# A nanobody against the YchJ-like middle domain from Alteromonas

## The chemical problem

The target is a YchJ-like, NTF2-like domain from Alteromonas, and the binder is a nanobody. The site mixes two kinds of surface. One part is nonpolar, with A63 and L64 on a helix and W73, F97 and M110 on strands. The other is polar or charged, with S58, E66, R35 and E112. A binder must cover the first without leaving the second unpaired.

Target: MLCFCCSNKPYSECCEPKHTGATIAESAQALMRSRFSAYCLSNWAYILKTYAKKQRASLSEQALEESASGTKWLALSVFPPSAKAQQSSVTTEQVEFKAYYAVNHKPYLMHETSDFVMEDNEWRYTTGIMHSDSGLLKTGRNDPCFCGSGKKFKQCCLKRI

Starting binder: QVQLQESGGGLVQPGGSLRLSCAASGRDFSRYLMSWFRQAPGKEREFVATALRSRGKAFYADSVQGRFTVSRDNAKNTVYLQMNSLKPEDTAVYYCAIRSLLLGGSEDDYWGQGTQVTVSS

Predicted complex (target, then binder):
């Protein structure tokens, strides 16, 4: 099956090795994709361990599960690194993405620039800033689907809402 | 409009007790986590406790485990922090936080203005 992170790779060759611990995410972007896939799979242990230590102190698997209840993750689009990312240290990175989800049968956009740090030779998520275009989506039935499949919304993510 | 109002802070002697409250209004927070954080002068804000949505479930920082009890009343959109056996190192501004942990971003996180707790003889 294709990976939940919308990389167009098989899950077994994309996020699964990170989830099983066979490999470590090679970049902040890879970590972001693996965390999105983990949300799709309700893999809260992976979400918790990939938070930076400071943020992890206020979290638990049950807290993550309760917060995600009722959310269906639909798609992920990750922006290419900006030219300014070249001036980040080897231990800090930002990733800008759009995540699409449904709550109560309505689609939403989460547009975020997230901060990642290197801890113990692994990338970890800290926090992010939401962009103002986040919120309820008004995608037309015949519009191209926001997942990037090339299908109309009505023949793609609308079925999953 | 979301509003958070902390109350119950004050001056107390070591070994004493205080009960903090944080009343939230402006929407239904039953799906949110309700947490307490604190910040001592010159220090970073640190986690204290979270009342989970599941009744009676809570999560605590090691430094307060066994001394503090967090609870919530969803009908009143209110979270409480019962602080017992208070120590001088508990002196801080205490902040309530209403948190969503979706994917990332803090847009749905709400913070109160804080209430001062001072533990001193």
């Amino acid at each position: 099956m294709l990976c939940f992170c919308c990389s167009n790779k098989p899950y077994s060759e994309c996020c699964e090795p990170k989830h099983t611990g066979a490999t470590i995410a090679e970049s902040a972007q890879a970590l972001m994709r693996s965390r999105f896939s983990a949300y799709c799979l309700s893999n809260w242990a992976y979400i918790l361990k990939t938070y930076a230590k400071k943020q992890r102190a206020s979290l638990s698997e049950q807290a993550l599960e309760e917060s995600a209840s009722g959310t269906k993750w639909l798609a992920l689009s990750v922006f290419p690194p900006s030219a300014k990312a070249q001036q980040s240290s080897v231990t800090t990175e930002q990733v800008e993405f759009k995540a699409y989800y449904a709550v109560n049968h309505k689609p939403y956009l989460m547009h975020e620039t997230s901060d990642f740090v290197m801890e113990d030779n692994e990338w970890r998520y800290t926090t992010g800033i939401m962009h103002s275009d986040s919120g309820l989506l008004k995608t037309g039935r015949n519009d191209p689907c926001f997942c990037g499949s090339g299908k109309k919304f009505k023949q793609c993510c609308l079925k999953r809402i | 409009q979301v509003q958070l109002q902390e109350s119950g802070g004050g001056l107390v002697q070591p070994g004493g007790s205080l009960r903090l409250s944080c009343a939230a209004s402006g929407r239904d927070f039953s799906r949110y986590l309700m947490s307490w954080f604190r910040q001592a002068p010159g220090k970073e804000r640190e986690f204290v406790a979270t009342a989970l949505r599941s009744r009676g479930k809570a999560f605590y920082a090691d430094s307060v485990q066994g001394r503090f009890t967090v609870s919530r009343d969803n009908a009143k959109n209110t979270v409480y922090l019962q602080m017992n056996s208070l120590k001088p190192e508990d002196t801080a501004v205490y902040y309530c936080a209403i948190r969503s942990l979706l994917l990332g971003g803090s847009e749905d996180d709400y913070w109160g203005q804080g209430t001062q707790v001072t533990v001193s003889s």

Both chains are numbered sequentially as shown, so the nanobody numbers follow no antibody scheme.

In the starting model, the binder's CDR3 leucines L101, L102 and L103 cover much of the nonpolar surface. R53 and S54 in CDR2 hydrogen-bond with target E66, and framework E44 forms a salt bridge with target K54. Structures and binding effects alike are computed here, not measured, and whether any of these designs really binds is unknown. Each candidate is compared with the current lead, which changes only when a candidate outranks it.

## R31->K with R99->L

The first candidate changed two arginines. R31, in CDR1, hydrogen-bonded to the backbone of target S69. R99, in CDR3, hydrogen-bonded to S58, through both its backbone and its side chain. The pair of swaps is predicted to weaken binding, so the start remained the current lead. Neither K31 nor L99 kept a steady contact with the target. Leucine cannot replace a side-chain hydrogen bond, which probably explains part of the loss, though the two swaps were not separated.

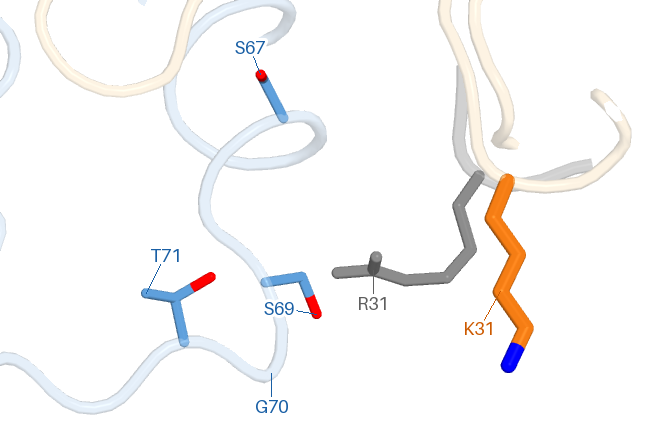
The R31->K swap near target residues S67, S69, G70 and T71, with the old side chain gray, the new one orange and the target's residues blue. Here and below, any dashes link polar atoms that lie close in one sampled model; the discussion ignores those that don't recur across predictions.

## L52->V with F59->Y

Both swaps fell in CDR2. L52 lay against target Q62 and A63, while F59 covered S58 and L59. The modelled interface deteriorates badly with V52 and Y59 together, and the lead was kept. The model was too uncertain for the new contacts to be read. Valine is smaller than leucine and may cover less of the helix, but nothing here shows which swap did the harm.

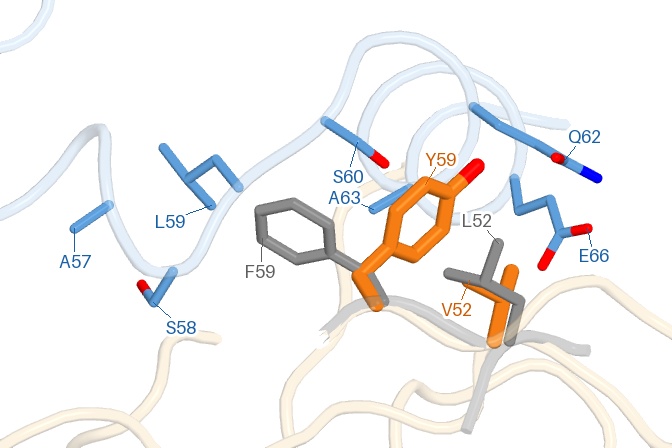
F59->Y and L52->V laid onto the earlier design's pose, with target residues A57, S58, L59, S60, Q62, A63 and E66.

## R99->L with E107->I

R99->L came back with a different partner. R99 still held S58 by hydrogen bonds, and E107, also in CDR3, only grazed target M130. This candidate is predicted to impair binding, and the lead stood. I107 did settle against M130, a sensible nonpolar match, but L99 again had no steady contact. The likeliest reading is that the new nonpolar contact did not make up for the lost hydrogen bonds.

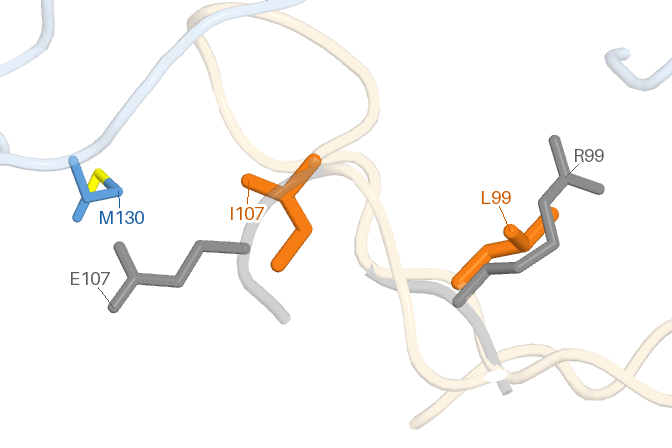
E107->I and R99->L, with the old binder laid onto the new pose, near target residue M130.

## R53->K with R99->G

R53, in CDR2, met target E66 through a backbone hydrogen bond, a side-chain hydrogen bond to E66's backbone, and side-chain packing. R99 was again the residue bonded to S58. With K53 and G99, binding is predicted to weaken sharply, and the lead did not change. The new pose was too poorly defined to interpret. Lysine keeps the positive charge but has fewer hydrogen-bonding groups than arginine, and glycine has no side chain to offer S58, so either swap could have contributed.

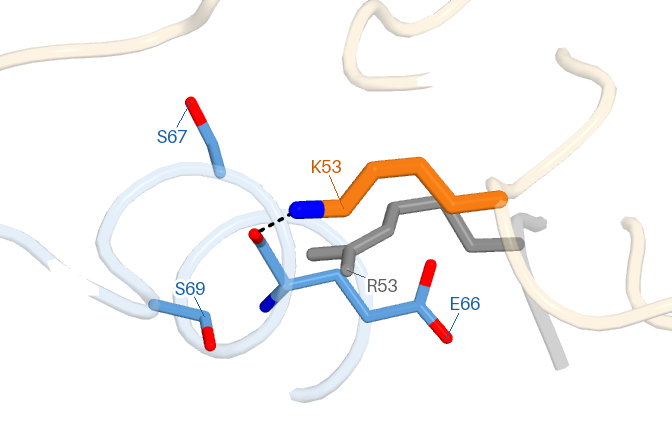
The R53->K swap near target residues E66, S67 and S69.

## R31->T with G104->Y

R31 held the backbone of S69. G104, in CDR3, made only slight contact with target M110, E112 and Y125. The modelled interface deteriorates with T31 and Y104, so this candidate was set aside. Y104 did reach M32, F97 and Y125, but T31 touched nothing steadily, and neighboring CDR3 residues lost contacts, including backbone hydrogen bonds from L101 to Y39 and from G105 to E112. A large ring at 104 perhaps gained its own contacts at its neighbors' expense.

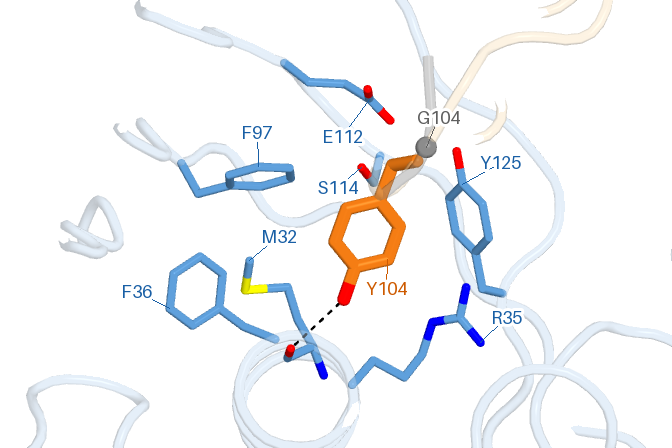
The G104->Y swap near target residues M32, R35, F36, F97, E112, S114 and Y125.

## F59->L with R99->Y

F59 covered S58 and L59, and R99 made its usual hydrogen bonds to S58. Replacing them with L59 and Y99 is predicted to impair binding severely, and the current lead was unchanged. The binder's new L59 rested only on target S60, while Y99 found no steady partner. Together the swaps removed both the aromatic cover and the hydrogen bonds at S58, a plausible reason for so large a drop.

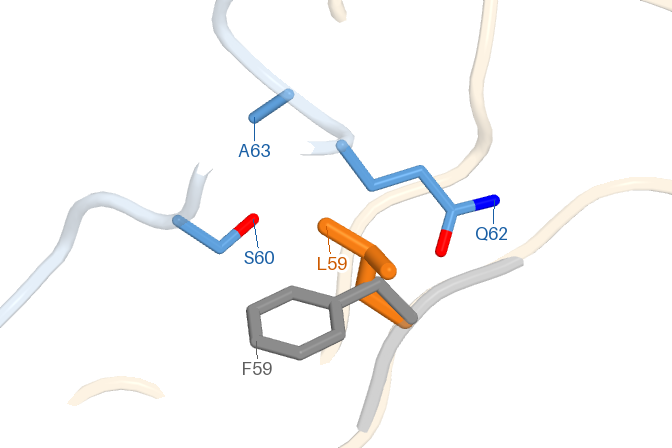
The F59->L swap, with the old binder laid onto the new pose, near target residues S60, Q62 and A63.

## F59->Y with R99->G

Here F59->Y was tried again, this time beside R99->G. The old residues were the same two neighbors of S58. The candidate is predicted to bind far more weakly, and the lead held. No contacts could be read with confidence. Glycine at 99 removes the side chain that bonded to S58, a likely cost, but the pairing leaves the tyrosine's own effect unresolved.

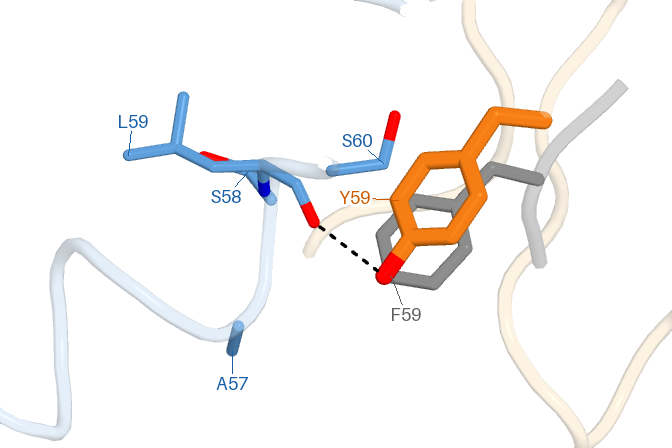
The F59->Y swap near target residues A57, S58, L59 and S60.

## T50->V with L101->Y

T50, in CDR2, only brushed target S58. L101, in CDR3, was far busier: it sat among L59, A63, L64 and S67, with backbone hydrogen bonds to Y39 and S67. With V50 and Y101, the modelled interface deteriorates heavily, and the candidate was not adopted. The pose was again unclear. Tyrosine is bulkier and more polar than leucine, so it may fit poorly among these mostly nonpolar neighbors.

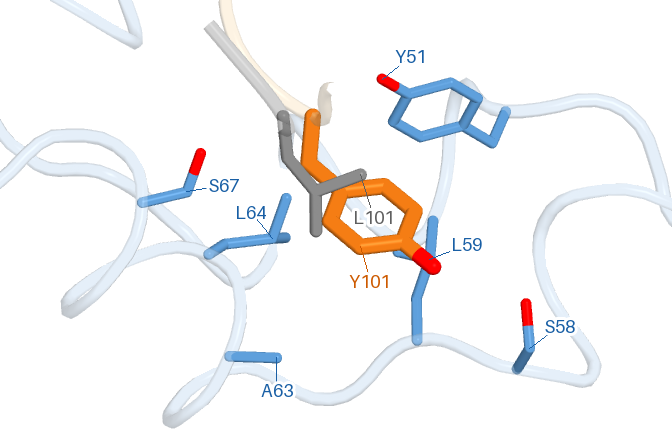
The L101->Y swap near target residues Y51, S58, L59, A63, L64 and S67.

## F59->Y with G105->L

F59 still covered S58 and L59. G105, in CDR3, made backbone hydrogen bonds to target E112 and Y125. The modelled interface improves with Y59 and L105, and this candidate became the current lead. Y59 hydrogen-bonded to the backbone of S58 and also rested on S58, L59, S60 and A63. L105 packed against Y51 and Q55 and made backbone hydrogen bonds to Y51 and Y125. Tyrosine can keep the aromatic cover while adding a hydroxyl, which suits this mixed patch, though the credit is shared with L105.

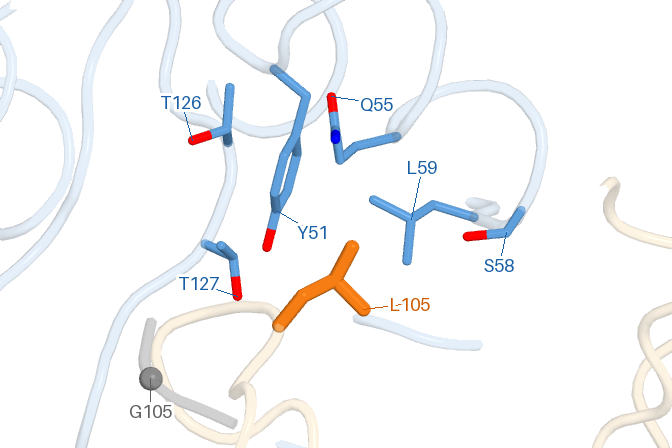
The G105->L swap, with the old binder laid onto the new pose, near target residues Y51, Q55, S58, L59, T126 and T127.

## L33->F with L102->F

In the new lead, L33 of CDR1 lay against target A63, and L102 of CDR3 met T71, W73, Y101 and M110. Exchanging both leucines for phenylalanine is predicted to weaken binding greatly, so the lead stayed in place. F33 actually reached more of the target, adding E66 and S67, while F102 lost Y101. The contacts alone don't account for the size of the drop; crowding by the larger rings is one possibility.

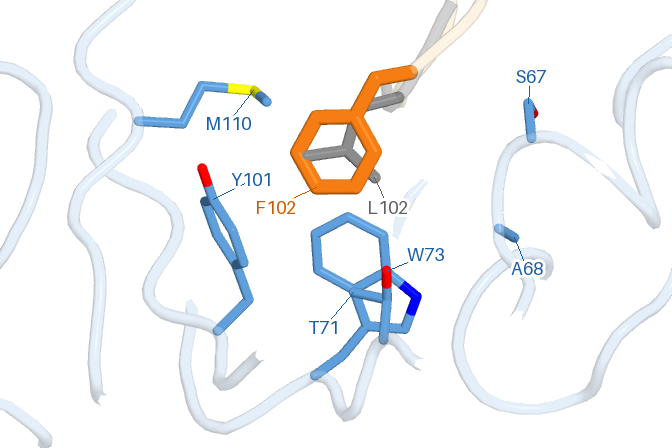
The L102->F swap near target residues S67, A68, T71, W73, Y101 and M110.

## L102->S with G104->W

L102 had the same nonpolar neighbors, and G104 now made a backbone hydrogen bond to Y39. The S102 and W104 pair is predicted to impair binding, and it was not carried forward. W104 spread over M32, F36, F97, M110 and Y125, but S102 lost all steady contact, and the salt bridge between the binder's E44 and target K54 disappeared. Serine is small and polar, a likely poor substitute for leucine beside W73 and M110.

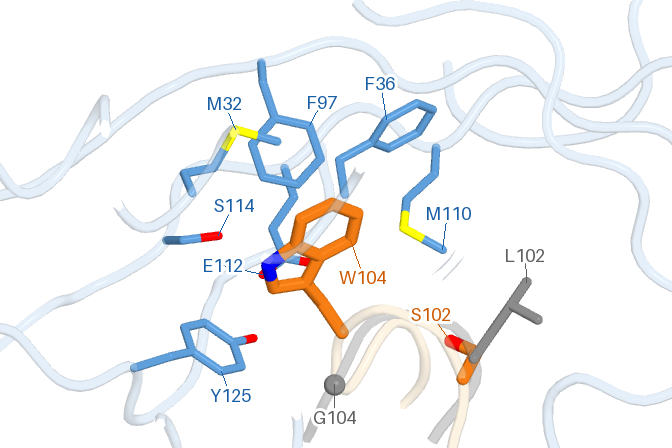
G104->W and L102->S near target residues M32, F36, F97, M110, E112, S114 and Y125.

## L33->A with R99->H

L33 rested on A63, and R99 hydrogen-bonded to S58. For A33 and H99 together, the modelled interface deteriorates severely, leaving the lead as it was. Its contacts could not be read reliably. Alanine offers less nonpolar surface than leucine, and histidine is shorter than arginine, so both could plausibly cost something.

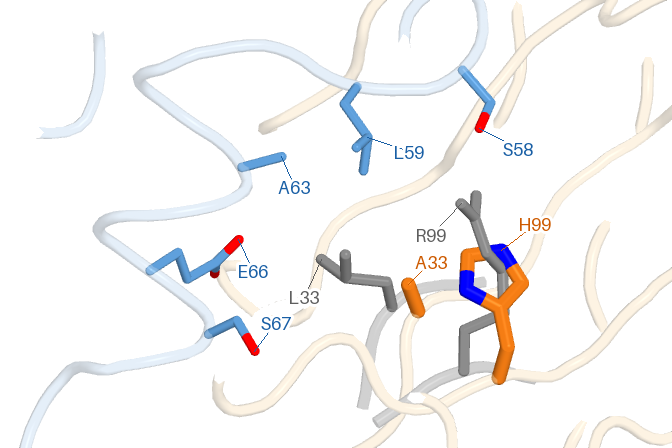
R99->H and L33->A near target residues S58, L59, A63, E66 and S67.

## Y59->F with D108->I

This candidate returned position 59 to phenylalanine. Y59 had been hydrogen-bonded to the backbone of S58 and had covered S58, L59, S60 and A63; D108, in CDR3, only skimmed M130. Binding is predicted to weaken, and Y59 remained in the lead. F59 lost the hydrogen bond and the A63 contact, and I108 gained nothing steady. Losing the hydroxyl is the simplest explanation, even though a few new contacts formed elsewhere.

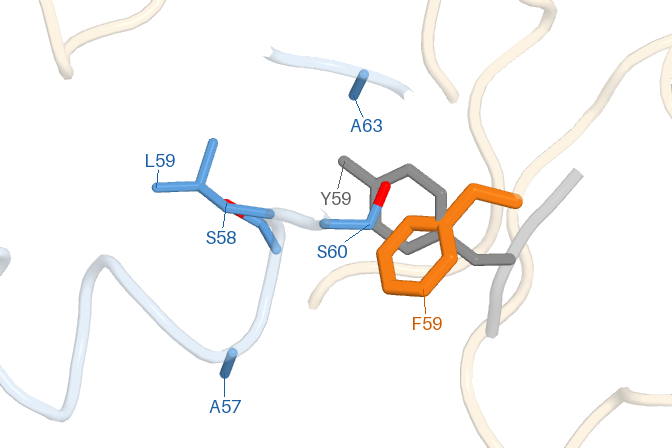
The Y59->F swap near target residues A57, S58, L59, S60 and A63.

## L52->R with S54->T

L52 covered Q62 and A63, while its CDR2 neighbor S54 hydrogen-bonded with E66 through both backbone and side chain. R52 and T54 together are predicted to weaken binding strongly, and the lead was retained. The resulting pose was too doubtful to describe. A charged arginine probably sits less easily against A63 than leucine does, and threonine's extra bulk may also have mattered.

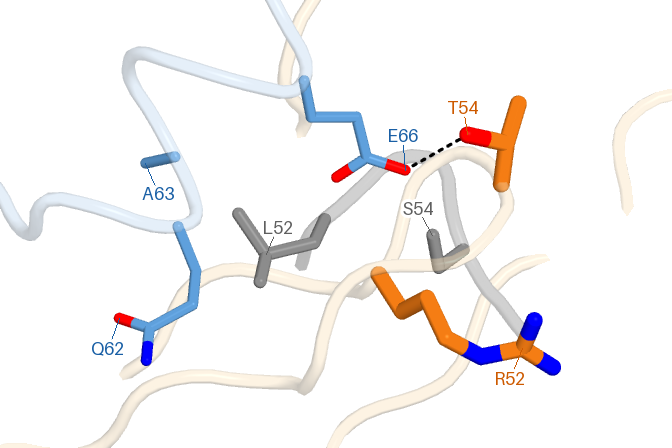
L52->R and S54->T near target residues Q62, A63 and E66.

## L105->I with S106->L

Both swaps were in CDR3. L105 touched Y51 and Q55 and made backbone hydrogen bonds to Y51 and Y125, while S106 had only a glancing contact with G128. The modelled interface improves, and I105 and L106 joined the current lead. The pose shifted: I105 now lay against E112 and M130, and L106 against target L59. Contacts made by L33, E44 and L102 were lost. More nonpolar cover from CDR3 probably helped, but the shift makes it hard to assign the gain to either swap.

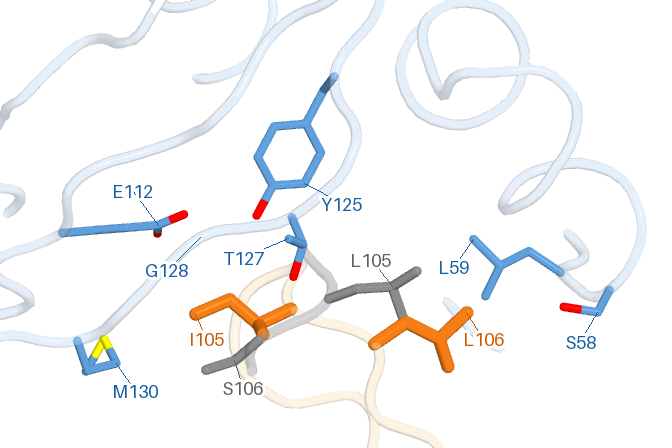
L105->I and S106->L near target residues S58, L59, E112, Y125, T127, G128 and M130.

## G104->V with I105->P

G104 made a backbone hydrogen bond to Y51, and I105 covered E112 and M130. With V104 and P105, binding is predicted to be much weaker, and the lead was unaltered. V104 gained E112 and Y125, but P105 kept only faint contact with Y125 and T127. The pose moved again, and the salt bridge between the binder's R53 and target E66 was lost. Proline is rigid and may have disturbed the loop.

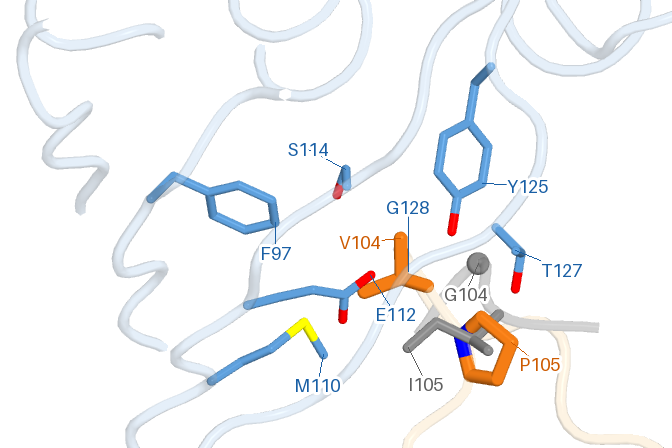
G104->V and I105->P near target residues F97, M110, E112, S114, Y125, T127 and G128.

## L102->I with G104->Q

After the earlier shift, L102 had no steady target contact, and G104 kept its backbone hydrogen bond to Y51. I102 and Q104 together are predicted to strengthen binding, and they entered the lead. Q104 hydrogen-bonded to R35 and E112, lay against Y39, E112 and Y125, and retained the backbone bond to Y51. I102 made only light contact with S67, M110 and M130. Glutamine's polar side chain suits the charged R35 and E112, so it is the likelier contributor, though it was not tested alone.

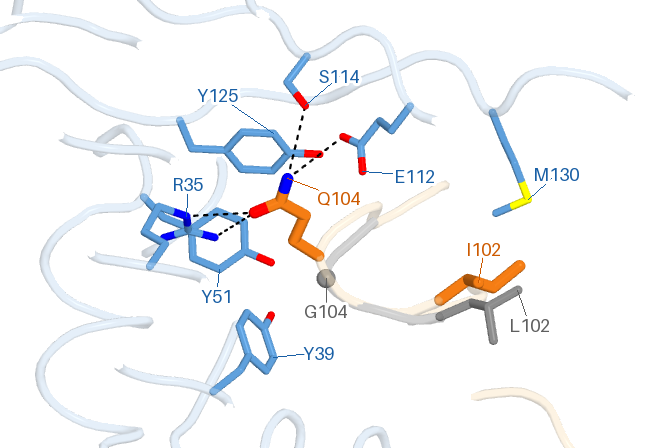
G104->Q and L102->I near target residues R35, Y39, Y51, E112, S114, Y125 and M130.

## The resulting design

That candidate is the best of the run, and it is predicted to bind far more strongly than the start. It differs from the start by F59->Y, L102->I, G104->Q, G105->I and S106->L.

Final binder: QVQLQESGGGLVQPGGSLRLSCAASGRDFSRYLMSWFRQAPGKEREFVATALRSRGKAYYADSVQGRFTVSRDNAKNTVYLQMNSLKPEDTAVYYCAIRSLILQILEDDYWGQGTQVTVSS

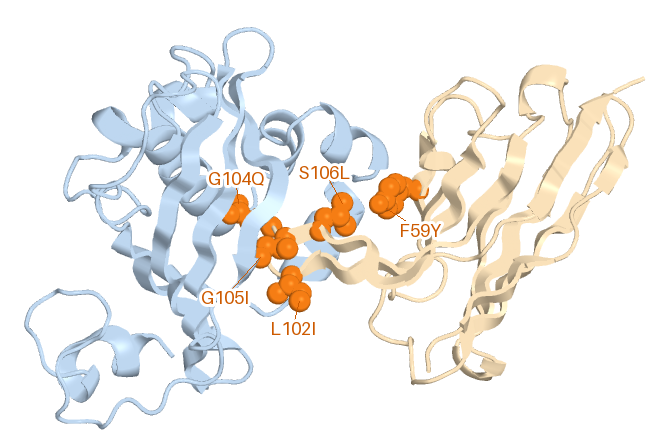
The whole final complex, with the target pale blue, the binder pale orange and the side chains that differ from the start shown as orange spheres.

## What this target wants from a binder

Around target S58, the predictions favor tyrosine at 59, which pairs aromatic cover with a hydrogen bond. It appeared in two failed pairings as well as a successful one, so its benefit depends on its partners or is modest. They also favor keeping R99: leucine, glycine, tyrosine and histidine all came with losses, though never alone.

Along the helix bearing A63 and E66, the predictions favor leucine at 52 and 101, arginine at 53 and serine at 54. Every replacement tried there scored far worse, always in company with another swap. L33 is less certain: both of its replacements accompanied large losses, yet the final model shows no steady contact for it.

In CDR3, position 104 did best with polar glutamine, near R35 and E112. Tyrosine, tryptophan and valine made contacts there too, but in losing combinations. Position 105 favors a nonpolar leucine or isoleucine, and proline is best avoided. Leucine at 106 adds cover over target L59. At 102, isoleucine was accepted, whereas serine and phenylalanine appeared in weaker candidates.

Overall, the predictions favor nonpolar side chains of moderate size against the nonpolar surface and polar groups where S58, E66, R35 and E112 can be paired. New contacts alone were a poor guide, since several candidates gained them and still ranked lower.